Side-chain swaps in a minibinder against an Enterococcus DUF1642 protein

The target is a DUF1642 domain-containing protein from Enterococcus, and the sequence used here may be just one domain of it. Its site is mostly helical, a stretch of aromatic and aliphatic side chains mixed with polar groups and several glutamates.

The target sequence: MKGLKQLISEKEKDLQSLENSLGLGFPIIEQAKTTRICYLQAELENLRTLDEQPELNENQKIVFDFLKNEFKRNDLQFTLWSFTEDVYERLEIGVSSLPHAEAWGKLKEKQKFEVLTVFARWGLEQEVVNEK

The starting binder, 70 residues long: MTLEFVRRAFEGYPLEEQLKRYKRVKELLEELRSKLQENGLSSTMPIVRALSENISMLQEVIEEVEAKIN

Backbone model:
Amino acid sequence: MKGLKQLISEKEKDLQSLENSLGLGFPIIEQAKTTRICYLQAELENLRTLDEQPELNENQKIVFDFLKNEFKRNDLQFTLWSFTEDVYERLEIGVSSLPHAEAWGKLKEKQKFEVLTVFARWGLEQEVVNEK
Amino acid sequence: MTLEFVRRAFEGYPLEEQLKRYKRVKELLEELRSKLQENGLSSTMPIVRALSENISMLQEVIEEVEAKIN
Repeated sequence: MKGLKQLISEKEKDLQSLENSLGLGFPIIEQAKTTRICYLQAELENLRTLDEQPELNENQKIVFDFLKNEFKRNDLQFTLWSFTEDVYERLEIGVSSLPHAEAWGKLKEKQKFEVLTVFARWGLEQEVVNEK
Repeated sequence: MTLEFVRRAFEGYPLEEQLKRYKRVKELLEELRSKLQENGLSSTMPIVRALSENISMLQEVIEEVEAKIN
């Protein structure tokens, strides 16, 4: 699946191309372009709303990448269990060789909310794509 | 993930250590669920539902282990 930012960029390029071509064709062609422009604008508004989450810091990216990769290999329940086990081991020992457990331990509480929310929205995006 | 998987997760440990681990994992999952719900994610969202199902399985296994100890 394409990333959300890449999809937004592709739609923006399509919109720019249509806007640049306005006034160059027959009236029925121009009406079709205007309709397509309205559709692309609405679609971009929805995609940008999904992308409004703050940019993840380095530690948040490490956690997000682990969750994403684990979910690609397993279902959501195993992913959450596996993540929680790794975090538990770090709490008990105070250190871990696992990059995602170390990264999670460095996050402030608000940063933990942010990365979990980004993962949850990414997971919804995957389900929407797969359930046409 | 199945209840059988949860029952076997800590088989190599004494029962009291298993109970400690099950309870701690449950607490962490409850914390994750609470954080998501504070951000407005409802209980019908797949990630919140998955957390709740894991918590429920853990509670069932915790009760089983407690019965074996007592």

Every structure and outcome here comes from computation, and none from measurement.

In the starting model, the binder's first helix lies against the target's Phe78 and Trp81. Its second runs past target Tyr88, Thr84 and Phe113, and its third meets target Leu76, Gln77 and Leu80. Each step makes one swap in the parent, meaning the best design so far.

The predicted binding call for the first swap, I47M, is a loss. Ile47, on the binder's third helix, nestles among the target's Leu76, Leu80, Phe119 and Ala120. The methionine variant cannot be placed reliably on the target, so its contacts are unknown. This hydrophobic patch may suit a compact, branched side chain better than a long, flexible one. Ile47 stays.

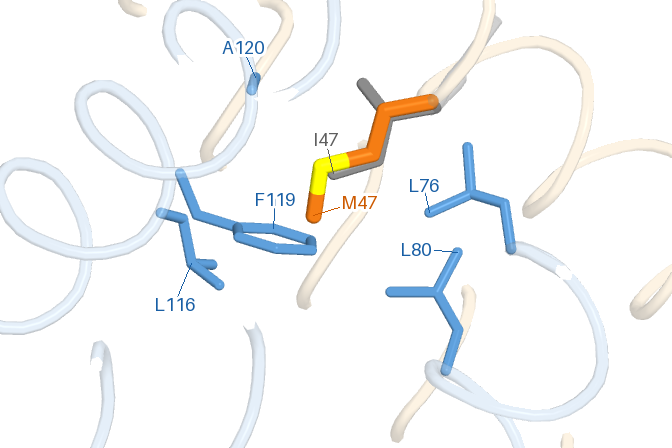
I47M beside Leu76, Leu80, Leu116, Phe119 and Ala120, with the old side chain gray, the new one orange and these target residues blue. Each close-up shows one of several predicted models, with close polar atoms joined by dashes; the discussion ignores those that don't recur across predictions.

Relative to the parent, N39I is predicted to bind about the same. Asn39, on the second helix, touches target Phe113 and hydrogen-bonds to Thr117. Isoleucine touches both without the bond, while binder Lys35 gains contact with target Leu116. Added nonpolar contact may offset the lost bond, and the swap is not kept.

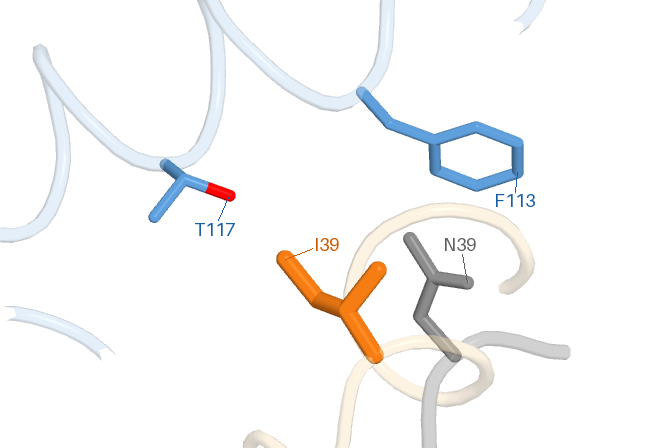
N39I with the target's Phe113 and Thr117.

The binder is next altered by E38K, and its modelled grip tightens. Neither glutamate nor lysine at this second-helix position makes lasting contact with the target. Elsewhere, binder Leu29 gains contact with target Leu80, and binder Leu41 with target Leu50. A more positive binder might suit the site's acidic residues, but no direct contact explains the gain. This variant becomes the parent.

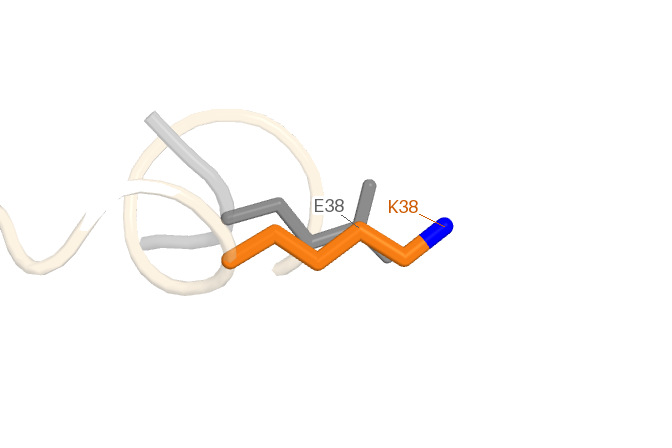
E38K, with the old binder laid onto the new pose and no target residue near enough to draw.

Predicted binding after L29H is far better than the parent's. Leu29, on the second helix, rests against target Leu80 and Thr84. Histidine lies against Trp81 and Thr84 and hydrogen-bonds to the threonine. Binder Tyr22 also reaches target Trp81, and binder Leu28 reaches target Val87. The likely advantage is that histidine offers both a flat ring for the tryptophan and a polar partner for the threonine. His29 is carried forward.

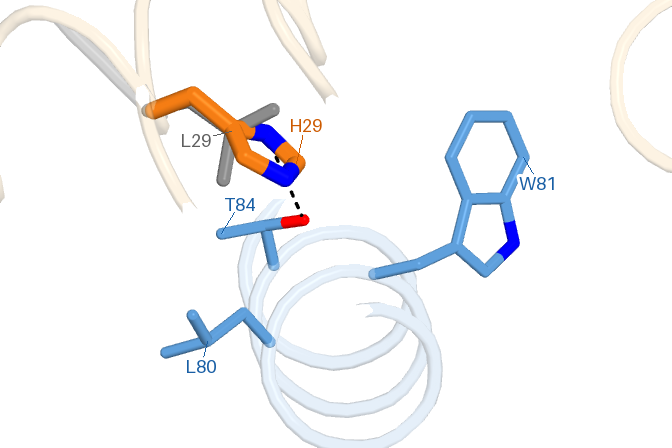
L29H with the target's Leu80, Trp81 and Thr84.

When R21E is applied, binding is expected to weaken sharply. Arg21, on the second helix, leans on target Tyr88, which glutamate hardly reaches. The salt bridge from binder Lys20 to target Glu92 disappears, along with the contacts that binder Tyr22 and Leu28 have just gained. A shorter, negative side chain probably covers the ring poorly and is repelled by the nearby glutamates. Arg21 stays.

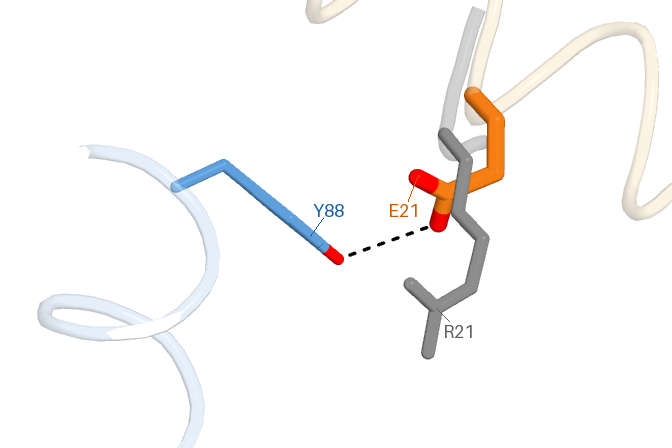
R21E with the target's Tyr88.

For the Y22L variant, the computed binding result is rough parity with the parent. Tyr22, on the second helix, touches target Trp81, whereas leucine finds no consistent partner. This particular contact with the tryptophan therefore seems dispensable. The parent is unchanged.

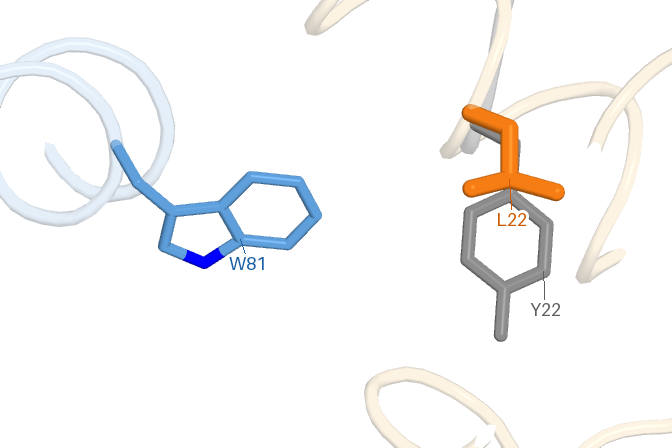
Y22L with the target's Trp81.

The predicted binding call for L58F is essentially no change. Both leucine and phenylalanine meet target Trp81 from the third helix. Binder Val25 gains contact with target Glu85, but binder Tyr22, Leu28 and Glu53 part from target Trp81, Leu91 and Gln77, respectively. The larger ring appears to reshuffle the interface without improving it, so Leu58 remains.

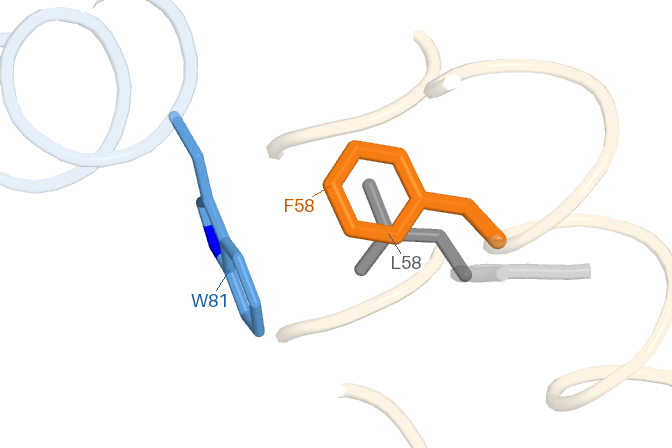
L58F with the target's Trp81.

Relative to the parent, R24G is predicted to bind better. Arg24, on the second helix, lies against target Tyr88, which glycine only grazes. However, binder Arg21 now forms a salt bridge with target Glu89, binder Val25 meets Tyr88, and binder Ser42 hydrogen-bonds to target Asn46. Glycine usually costs a helix some stability, but removing a bulky side chain may let its neighbors settle more favorably. This variant is the new parent.

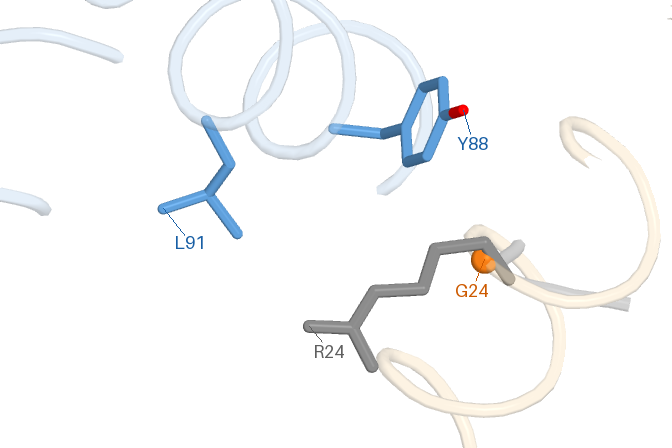
R24G with the target's Tyr88 and Leu91.

The binder is then altered by L58I, and its modelled grip stays much as it was. Isoleucine preserves leucine's contact with target Trp81. Binder Lys35 picks up target Leu116, while binder Glu53 lets go of target Gln77. The branching of this hydrophobic side chain seems to matter little, and the swap is set aside.

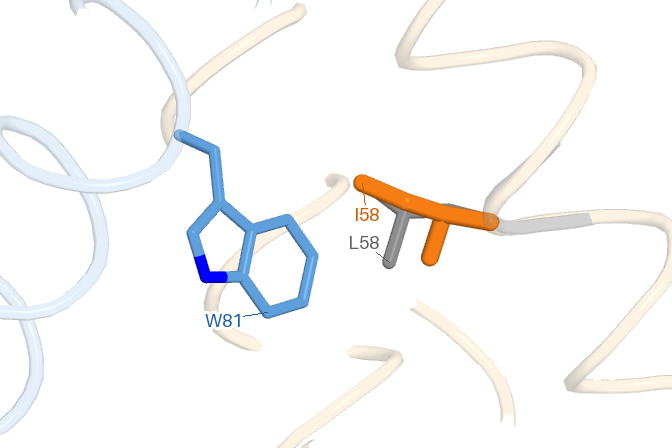
L58I with the target's Trp81.

Predicted binding after K35I is on par with the parent's. Lys35, on the second helix, forms a salt bridge with target Glu109 and touches Lys112. Isoleucine sits against target Lys112 and Phe113. Binder Lys38 takes over the bridge to Glu109, and binder Glu31 pairs with Lys112, which may compensate. Binder Leu32 also gains target Thr84, while binder Ile47 loses target Ala120. The parent keeps Lys35.

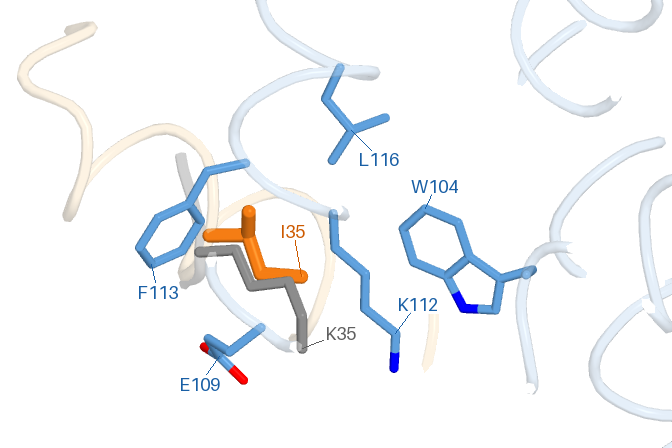
K35I with the target's Trp104, Glu109, Lys112, Phe113 and Leu116.

With L58R applied, the hold on the target is expected to weaken. Arginine still touches target Trp81, but binder Phe10, Tyr22 and Val25 all lose that ring, with Val25 gaining target Glu85. Since phenylalanine and isoleucine are tolerated here, the likely trouble is a charge disturbing the hydrophobic cluster around the tryptophan. The swap is dropped.

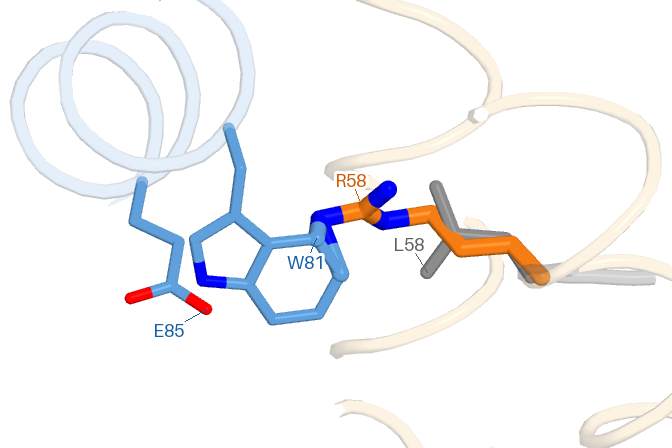
L58R with the target's Trp81 and Glu85.

For K20E, computed binding comes out about level with the parent. On the second helix, Lys20's salt bridge to target Glu92 gives way to a close approach of negative charges, while the backbone of binder Gly40 gains a hydrogen bond to target Asn46. The bridge may be worth little, as is common where water screens charges. Lys20 is retained.

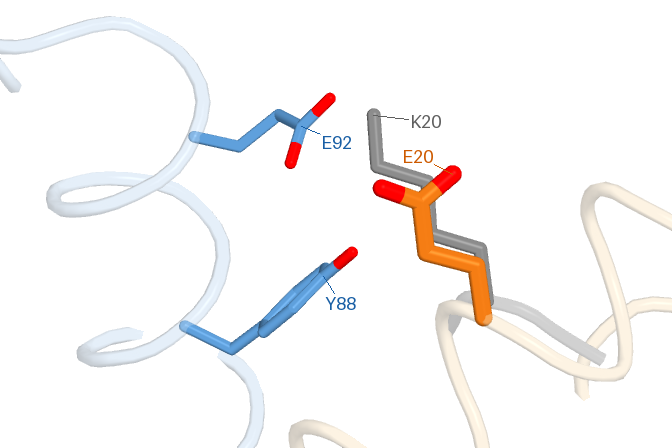
K20E with the target's Tyr88 and Glu92.

The predicted call for F10M is no real change in binding. Phe10, on the first helix, contacts target Trp81, and methionine does too, while binder Lys35 gains target Leu116. A flexible nonpolar chain can apparently stand in for the ring. The parent stays as it is.

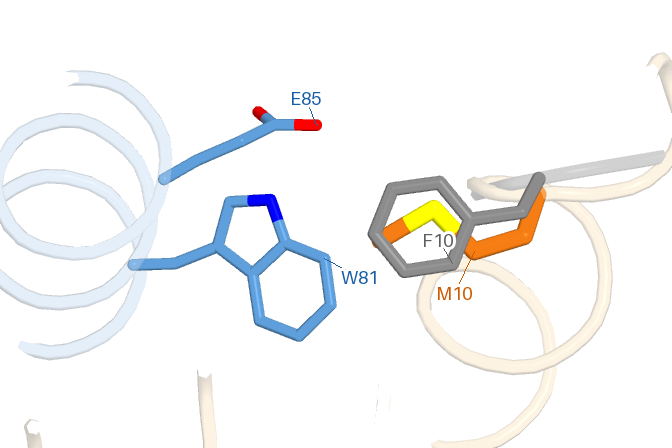
F10M with the target's Trp81 and Glu85.

Compared with the parent, F10Y is expected to bind about equally well. Tyrosine keeps the contact with target Trp81 and also touches and hydrogen-bonds to Glu85. Binder Leu32 gains target Thr84, but binder Tyr22 loses Trp81. The new bond may only repay the cost of taking polar groups out of water, and the swap is not kept.

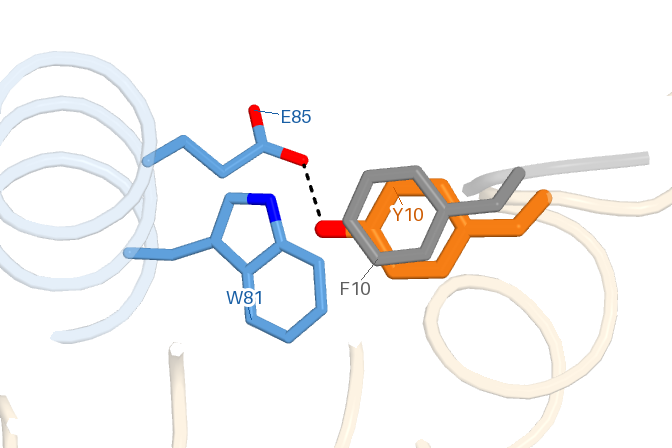
F10Y with the target's Trp81 and Glu85.

Altering the binder by T44S leaves its modelled grip about the same. Thr44, in the loop between the second and third helices, only brushes target Tyr39 and Asn46, and serine has no lasting contact. Binder Ser42 loses its hydrogen bond to Asn46, while binder Lys35 gains target Leu116. Position 44 appears peripheral, and threonine stays.

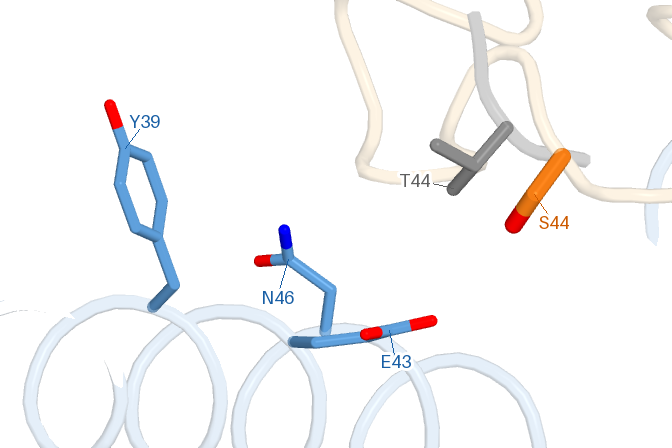
T44S with the target's Tyr39, Glu43 and Asn46.

After S42T, predicted binding is comparable to the parent's. Ser42, in the same loop, hydrogen-bonds to target Asn46. Threonine also carries a hydroxyl, yet it merely skims target Glu43. The bond seems to contribute little, and the parent is unchanged.

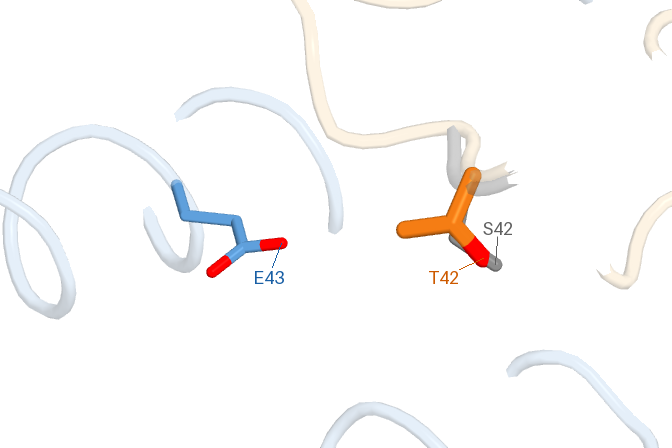
S42T with the target's Glu43, the old binder laid onto the new pose.

When M57Y is applied, binding is expected to hold roughly steady. Methionine and tyrosine alike make only glancing contact with target Gln77 from the third helix, so the ring seems to find nothing new. Binder Leu41 loses target Leu50, and binder Ser42 loses its bond to target Asn46, at no evident cost. Met57 remains.

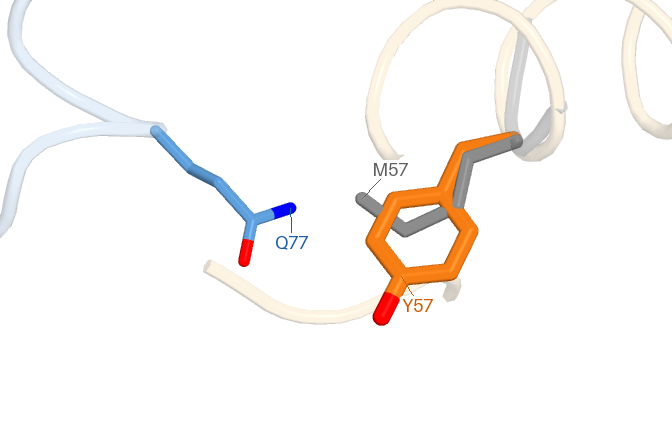
M57Y with the target's Gln77, the old binder laid onto the new pose.

For the E53M variant, the computed result is binding near that of the parent. Glutamate and methionine both rest against target Gln77 from the third helix, suggesting that this contact needs no charge. The bond from binder Ser42 to target Asn46 is lost again. The swap is not carried forward.

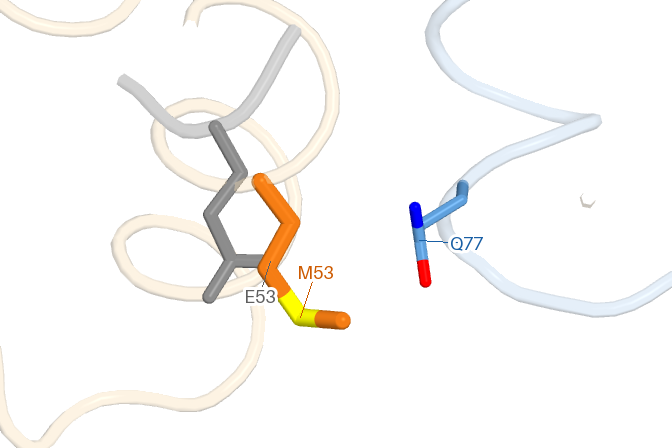
E53M with the target's Gln77.

The predicted binding call for E53D is no appreciable change. Aspartate, a carbon shorter than glutamate, scarcely reaches target Gln77, and binder Glu17 comes near the similarly charged target Glu92. Together with the methionine result, this suggests that little depends on position 53. Glu53 stays.

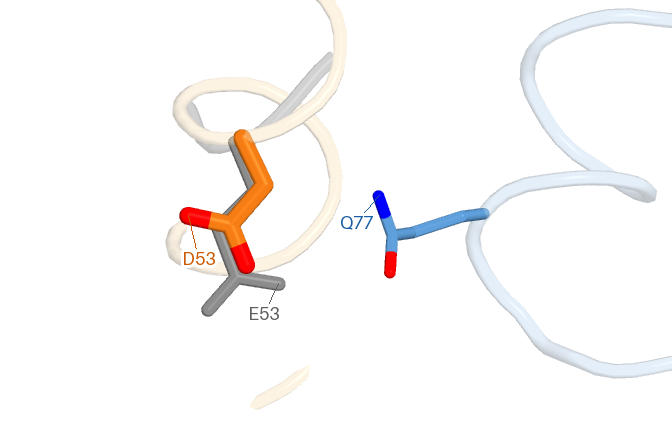
E53D with the target's Gln77.

The best design overall carries E38K, L29H and R24G. It is predicted to bind far better than the start, and its interface is modelled with confidence.

Its sequence: MTLEFVRRAFEGYPLEEQLKRYKGVKELHEELRSKLQKNGLSSTMPIVRALSENISMLQEVIEEVEAKIN

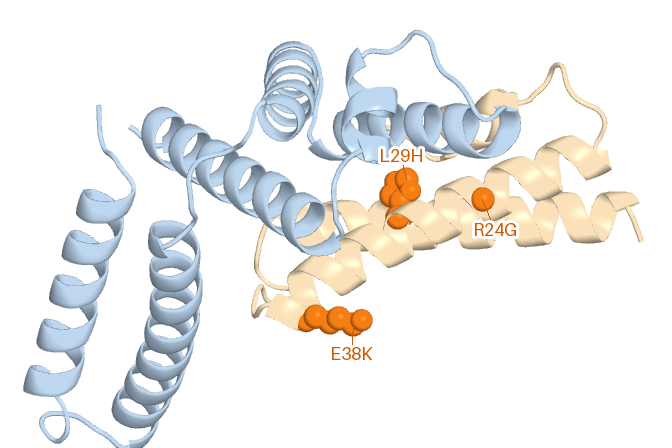
The whole final complex, with the target pale blue, the binder pale orange and the side chains that differ from the start as orange spheres.

The predictions favor a binder that surrounds the target's Trp81 with largely nonpolar side chains, here Met1, Phe5, Val6, Ala9, Phe10, Tyr22, Val25 and Leu58. Binder positions 10 and 58 accept several hydrophobic shapes. The largest gain comes from histidine at 29, which touches that tryptophan while hydrogen-bonding to target Thr84. Near target Tyr88 and Glu89, the models prefer arginine to glutamate at binder position 21, and glycine to arginine at 24. They also favor branched Ile47 against target Leu80, Phe119 and Ala120, and, for less clear reasons, lysine at 38.

Binder Leu28, Leu32, Leu36 and Leu51 extend the hydrophobic face, and Asn54 hydrogen-bonds to target Gln77, though no step tests these positions. The salt bridges from binder positions 20 and 35 and the hydrogen bond from 42 each look replaceable. What the predictions advise against is methionine at 47, arginine in the hydrophobic cluster at 58 and, above all, glutamate at 21 beside the target's own acidic residues.